# A nanobody against a NIPSNAP domain

How do you hold on to a greasy surface that has a charge sitting in it? That is the problem posed by our target, a NIPSNAP domain-containing protein from Chloroflexi bacterium RBG_13_60_13. Its helical residues F60, Y63 and I67 join the strand residues I92 and L94 to offer hydrophobic contact, but alongside them are the acidic E64 and the polar Q68 and Q71. Covering polar groups costs them their water, so a binder has to offer something in return.

Every structure and binding change you will hear about is a computed prediction, not an observation.

Here is the target: MALFITNTVRIKSGHAQEYLAWVPKIIPIYEKYGVKFHGAFQAAAGEGGTAVYLVSMRDFAAYEDAIQKMQADTAFQAAQKEGGNHIDGNVIQLLVPLPGSAMQ

And here is our starting nanobody: QVQLVESGGGLVQVGGSLRLSCVVSGSFFGFLKMGWYRQAPGKRREMVADIFFDDSIKYAGSVKGRFTISRDNAKKTSYLQMNNVKPEDTGVYYCRLLAFLIYWGQGTQVTVSS

This is the structural model for those sequences.
């Protein structure tokens, strides 16, 4: 069963350029650990100053393996800390597909 | 912050029974799986039992039929019932939680004696 993950990020006011410059640094590291990116979106209306990511892992075991490896990866930890300087916070949800979802 | 505290370890005779408990505290809204791992002296930490968010269960082959994992969501507690224990069950038992991150308890010693 695939694991889907949403991450809604609140970008610090005035940090949009720094945040966007940081994103290319972290994406390849996530992909190295098996994260599949389905989309990255900027809020056009609603809660402003946010970005929403939809990604997936092949299964729970792949997610577990990725977390263990990323927690031990000092380059990842440094990149994540750098990105944290540009956000006010984020909300992560771990999701499984409902019956009939086009994404399974 | 999430904390896991194990209890119920101790000395148990071969063929006996012991029940381990793991209480999860702090800000916590759900998990992908909870489990019990163990480490014998000089050995690597190994999976014993996992219970998933949908209540499906996996056991290590060496404990199937002897150990039972369960949970009580109201108490935020996982249990490992150890029956018919063997000398090879001796070790430090760790509670493990897979949620957004991986969290570990500090461990509880189980010693099986004749």
């Amino acid at each position: 069963m695939a694991l889907f993950i949403t991450n809604t990020v609140r970008i610090k006011s005035g940090h949009a350029q720094e945040y966007l410059a940081w994103v290319p640094k972290i994406i390849p590291i996530y992909e190295k650990y098996g994260v599949k990116f389905h989309g990255a979106f900027q809020a056009a209306a609603g809660e402003g100053g946010t970005a929403v990511y939809l990604v997936s892992m092949r299964d729970f075991a792949a997610y577990e393996d990725a977390i263990q490896k990323m927690q031990a990866d000092t380059a990842f930890q440094a990149a994540q800390k750098e990105g944290g300087n540009h956000i006010d916070g984020n909300v992560i949800q771990l999701l499984v597909p409902l019956p009939g979802s086009a994404m399974q | 912050q999430v904390q896991l505290v194990e209890s119920g370890g101790g000395l148990v005779q071969v063929g006996g029974s012991l029940r381990l408990s793991c209480v999860v505290s702090g800000s916590f809204f759900g998990f992908l799986k909870m489990g019990w791992y163990r480490q014998a002296p000089g050995k690597r930490r190994e999976m014993v039992a996992d219970i998933f968010f949908d209540d499906s269960i996996k056991y290590a082959g060496s404990v199937k039929g002897r150990f039972t994992i369960s949970r009580d969501n109201a108490k935020k507690t996982s249990y490992l019932q150890m029956n018919n224990v063997k000398p090879e069950d001796t070790g430090v038992y760790y509670c493990r939680l897979l949620a957004f991150l991986i969290y570990w308890g500090q461990g509880t010693q189980v010693t099986v004696s004749s």

We number both chains sequentially, without an antibody numbering scheme. In each round, a script makes one or more swaps in the template, the best binder so far, and we compare the two.

## The binder's loops and the helical face

We begin with K33D+L98H+F100T+L101F. In the binder's CDR1, K33 forms a salt bridge with target E64. In CDR3, L98 rests against target Y63 and E64, F100 covers I92 and L94 while its backbone hydrogen-bonds to Y63, and L101 grazes I67 and Q71. Relative to the template, predicted binding deteriorates sharply. The model cannot place this variant reliably, so we drop it. An acid facing E64 and the loss of greasy side chains are both plausible causes.

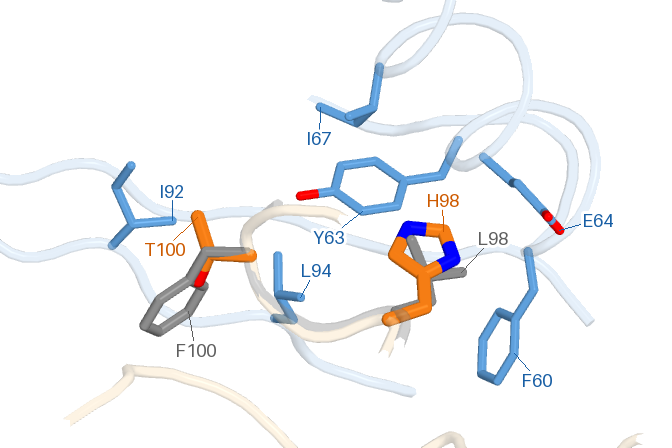
Here are L98H and F100T, laid onto the earlier pose near target Y63, E64, I92 and L94, with old side chains gray, new ones orange and target residues blue. Dashes in these pictures mark polar contacts in a single prediction; a bond that most other predictions lack is treated as absent in the text.

Next comes F52W+A99L. F52, in CDR2, leans on target F60, and A99 hydrogen-bonds through its backbone to target Y63. For this binder, the pair is predicted to help binding, and it becomes our template. Both positions keep their contacts. Elsewhere, binder L101 settles against target Q71 and I102 gains a backbone hydrogen bond to it, while binder L32 leaves F60 and F100 loses its bond to Y63. The larger side chains may reseat the loops, though we cannot credit either alone.

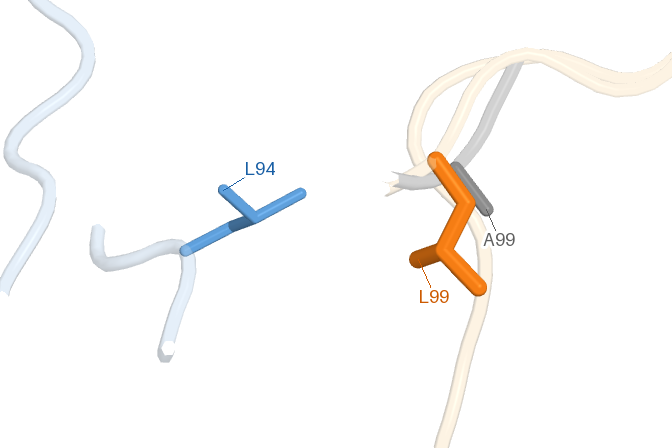
This is A99L beside target L94.

Now take L101A, at the leucine that lies against target Q71. The L101A form is predicted to grip the target more tightly, and we carry it forward. The alanine only brushes Y63, I67 and Q71. Perhaps a bulky hydrophobe beside a polar amide costs more than it returns.

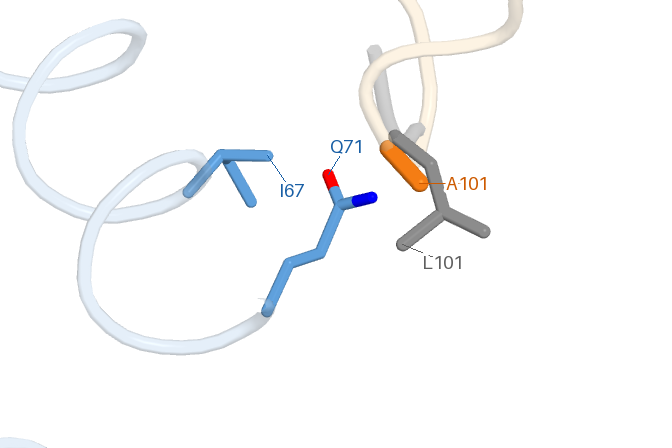
This is L101A with target I67 and Q71.

What about the same swap at L98, which rests on target Y63 and E64? With L98A, predicted affinity falls steeply, so the leucine stays. Alanine still meets E64 but no longer reaches Y63. Binder R96 gains a hydrogen bond to target Q68, and binder L32 loses target L3. The likely cost is a gap left against the tyrosine ring.

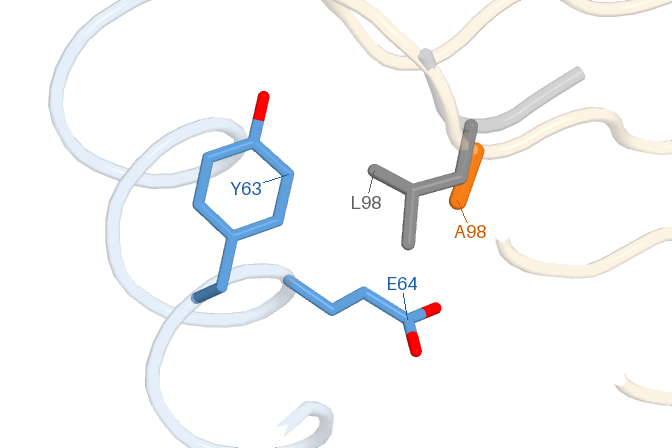
This is L98A facing target Y63 and E64.

## CDR1 and CDR2 around target F60

We turn to L32T+K33N+W52Y+F53I. Binder L32 touches target L3, Y63 and L94, K33 pairs with E64, and W52 and F53 both contact F60, with F53 also reaching V96. The prediction flags a large loss of affinity, and we keep the template. No dependable bound structure emerges. Removing a charge while shrinking several hydrophobic groups probably takes away too much.

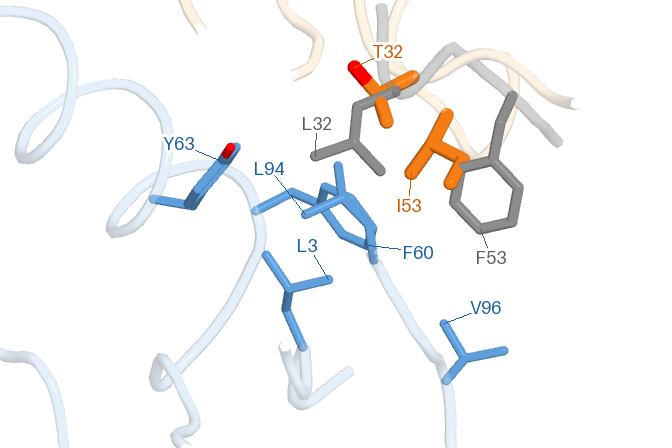
L32T and F53I appear among target L3, F60, Y63, L94 and V96.

The next round is F28D+F29S+G30N+F53Y. The three CDR1 residues have no lasting contact with the target, while F53 lies against its F60 and V96. In the model, this combination helps binding, and it becomes the template. Y53 keeps F60 but lets go of V96, and the new CDR1 residues still make no stable contact. Binder F100 picks up packing against target L94, and binder L32 loses target L3. These contacts do not clearly explain the gain, and no swap is tested alone.

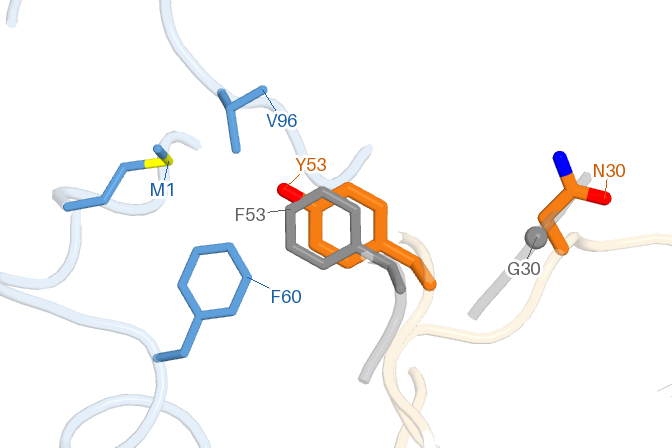
F53Y and G30N appear with target M1, F60 and V96.

## CDR3 along target E64 and I67

Binder R96, like K33, forms a salt bridge with target E64, and this round makes it R96Q. Against the template, computed binding deteriorates, so arginine stays. Glutamine still hydrogen-bonds to E64, which suggests that a neutral partner does not fully replace a positive charge here.

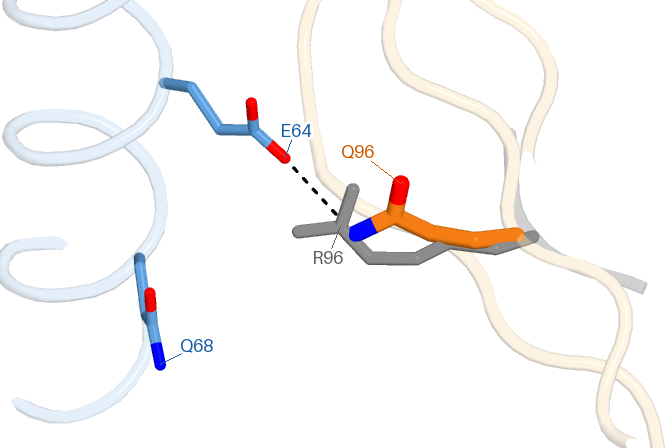
This is R96Q near target E64 and Q68.

Now consider L99G+I102L. The backbone of L99 bonds to target Y63, while I102 lies on I67 and Q68 and bonds through its backbone to Q71. For this binder, the pair is predicted to hinder binding severely, and we discard it. Both hydrogen bonds survive, but L102 loses I67 while keeping Q68. That lost packing may be responsible, or glycine may loosen the loop, or both.

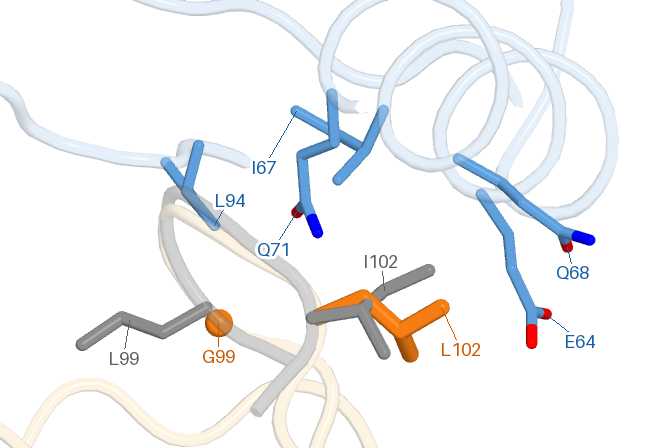
I102L and L99G appear with target I67, Q68, Q71 and L94.

We return to the leucine against target Y63 and E64, this time with L98F. This form is predicted to grip far less tightly, leaving the template unchanged. Yet phenylalanine keeps both contacts and adds I67, so touching more does not ensure a better fit. With the alanine result, this suggests a space that suits leucine's size and shape.

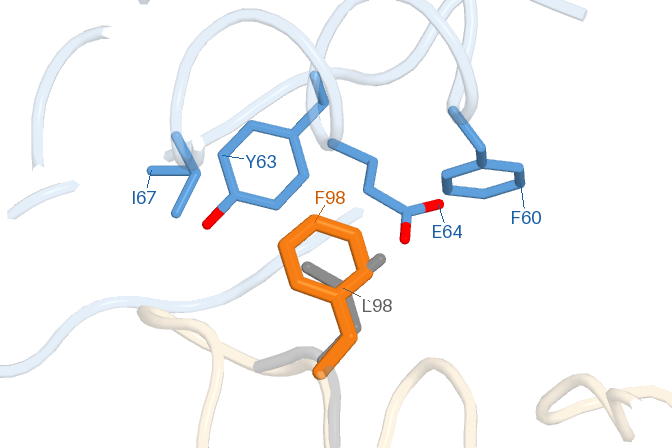
This is L98F among target F60, Y63, E64 and I67.

## The aromatic patch and the strand

Next is K33N+W52M+Y53M+L99M. K33 pairs with target E64, W52 and Y53 sit against F60, and L99 supplies a backbone bond to Y63. With these swaps, predicted affinity plunges, and we set them aside. The model finds no convincing way to dock the variant. Flexible methionines may be poor substitutes for flat rings, but the salt-bridging lysine is gone too.

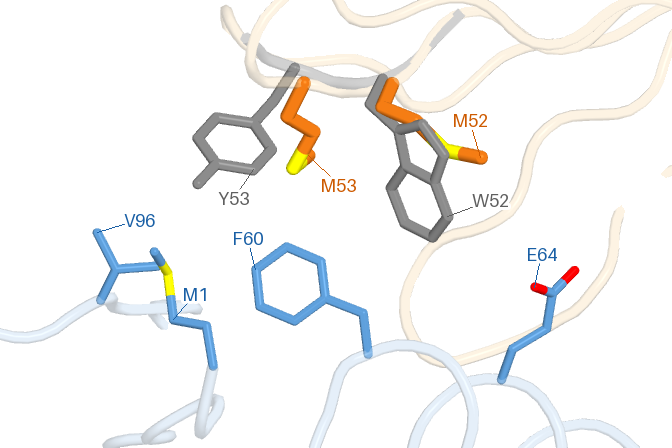
Y53M and W52M are laid onto the earlier pose, near target M1, F60, E64 and V96.

Then comes F100L, where the binder's ring covers target I92 and L94. The prediction flags a loss of affinity, so we retain phenylalanine. Leucine reaches the same residues, and I would infer that a broad ring covers them more fully.

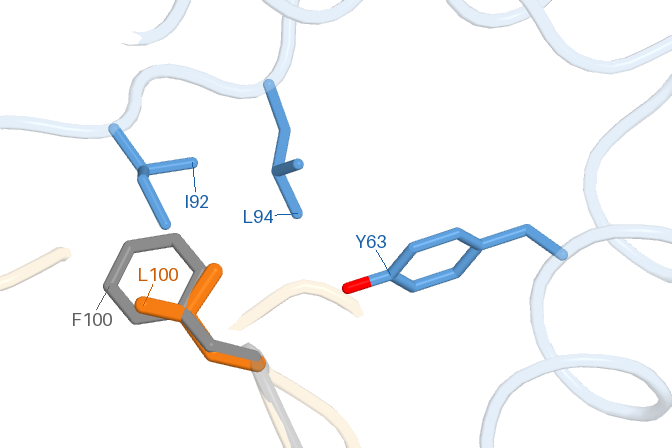
This is F100L with target Y63, I92 and L94.

## Across the whole interface

R96N+L98N+F100I+I102L spans CDR3. The original residues meet target E64 through R96, Y63 and E64 through L98, the strand through F100, and I67, Q68 and Q71 through I102. In the model, the set hurts binding badly, and the template stands. The variant's position is too uncertain to read contacts from. Other swaps at 96, 98 and 100 each lose alone, so several costs may be adding up.

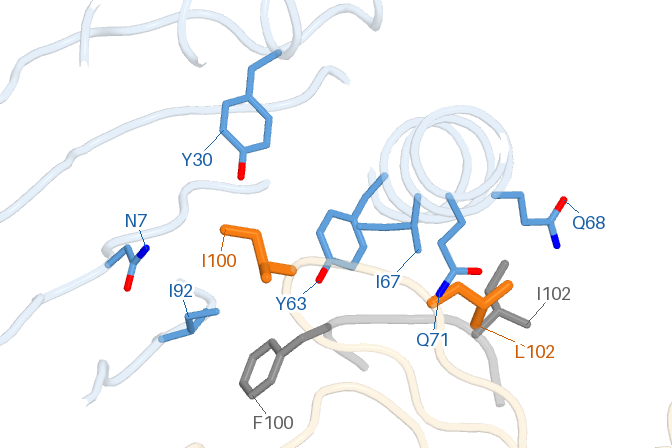
F100I and I102L appear with target Y63, I67, Q68, Q71 and I92.

Now take W52F+Y53G+L98R+F100M. These binder residues cover target F60 from CDR2, and Y63, E64, I92 and L94 from CDR3. Predicted binding deteriorates greatly, so none is adopted. We get no trustworthy complex. Arginine might seem a natural partner for E64, but position 98 also faces a ring, and the other swaps all reduce aromatic surface.

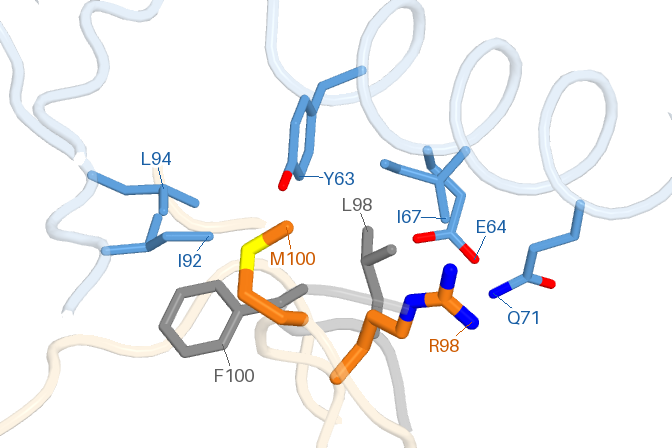
F100M and L98R appear with target Y63, E64, I92 and L94.

In R96L+L98Y, we change a residue that salt-bridges to target E64 and another that rests on Y63 and E64. The pair is predicted to hinder binding strongly, and we keep the template. No reliable placement is found. Losing the charge and crowding position 98 would both agree with the single swaps.

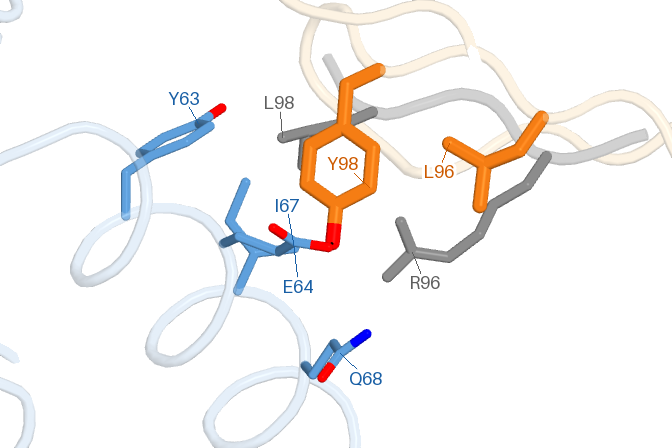
L98Y and R96L appear with target Y63, E64, I67 and Q68.

Next is L32I+K33Y+W52F+L99P. Binder L32 now contacts target F60, Y63 and L94, K33 pairs with E64, W52 meets F60, and L99 bonds to Y63. This form is predicted to hold the target far less tightly and is dropped. Its bound arrangement is unresolved. Proline restricts the backbone and has no amide hydrogen to donate, which could compound the loss of the lysine.

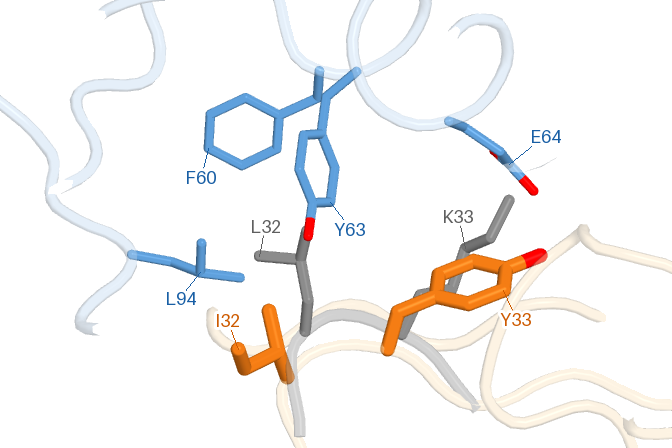
L32I and K33Y are laid onto the earlier pose, near target F60, Y63, E64 and L94.

Consider K33N+Y53F+R96N+L99M. K33 and R96 are the binder's positive partners for target E64, Y53 touches F60, and L99 bonds to Y63. With this set, computed affinity falls a long way, and the template stays. Again the model cannot settle on a complex. The swaps at 53 and 99 are fairly conservative, so the likelier cause is leaving E64 without either charge.

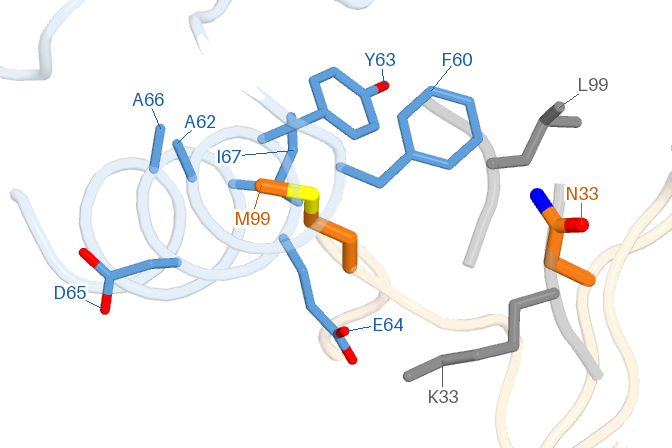
L99M and K33N appear with target F60, Y63, E64 and I67.

## What this target wants

Our best design carries F28D+F29S+G30N+F52W+F53Y+A99L+L101A. It is predicted to bind far better than the starting nanobody, and its interface is modelled with confidence.

Here is its sequence: QVQLVESGGGLVQVGGSLRLSCVVSGSDSNFLKMGWYRQAPGKRREMVADIWYDDSIKYAGSVKGRFTISRDNAKKTSYLQMNNVKPEDTGVYYCRLLLFAIYWGQGTQVTVSS

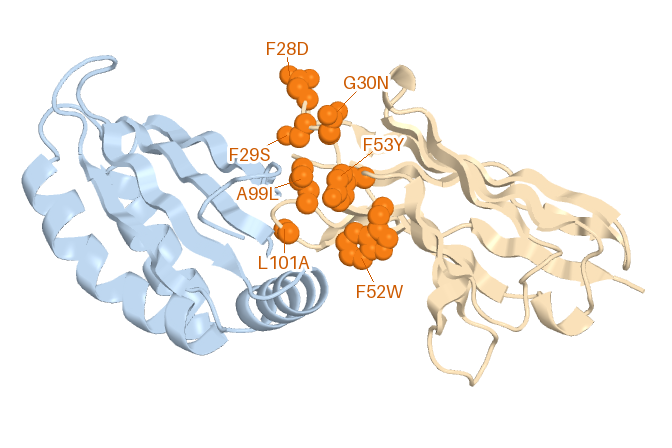
The final complex shows the target in pale blue, the binder in pale orange and the side chains changed from the start as orange spheres.

The predictions favor positive charge facing target E64, from binder R96 and probably K33, although the lysine is never changed alone. Around it they favor fitted hydrophobic groups: L98 against target Y63, and the F100 ring over I92 and L94. With less direct evidence, they favor aromatics at 52 and 53 against target F60, L32 against F60, Y63 and L94, and I102 against I67 and Q68. Binder positions 99 and 102 also provide backbone hydrogen bonds to target Y63 and Q71.

At binder position 101, small alanine is preferred to leucine, and positions 28 to 30 can be polar. What the predictions argue against is neutralizing the partners of E64, shrinking or enlarging L98, and trading away the ring at 100.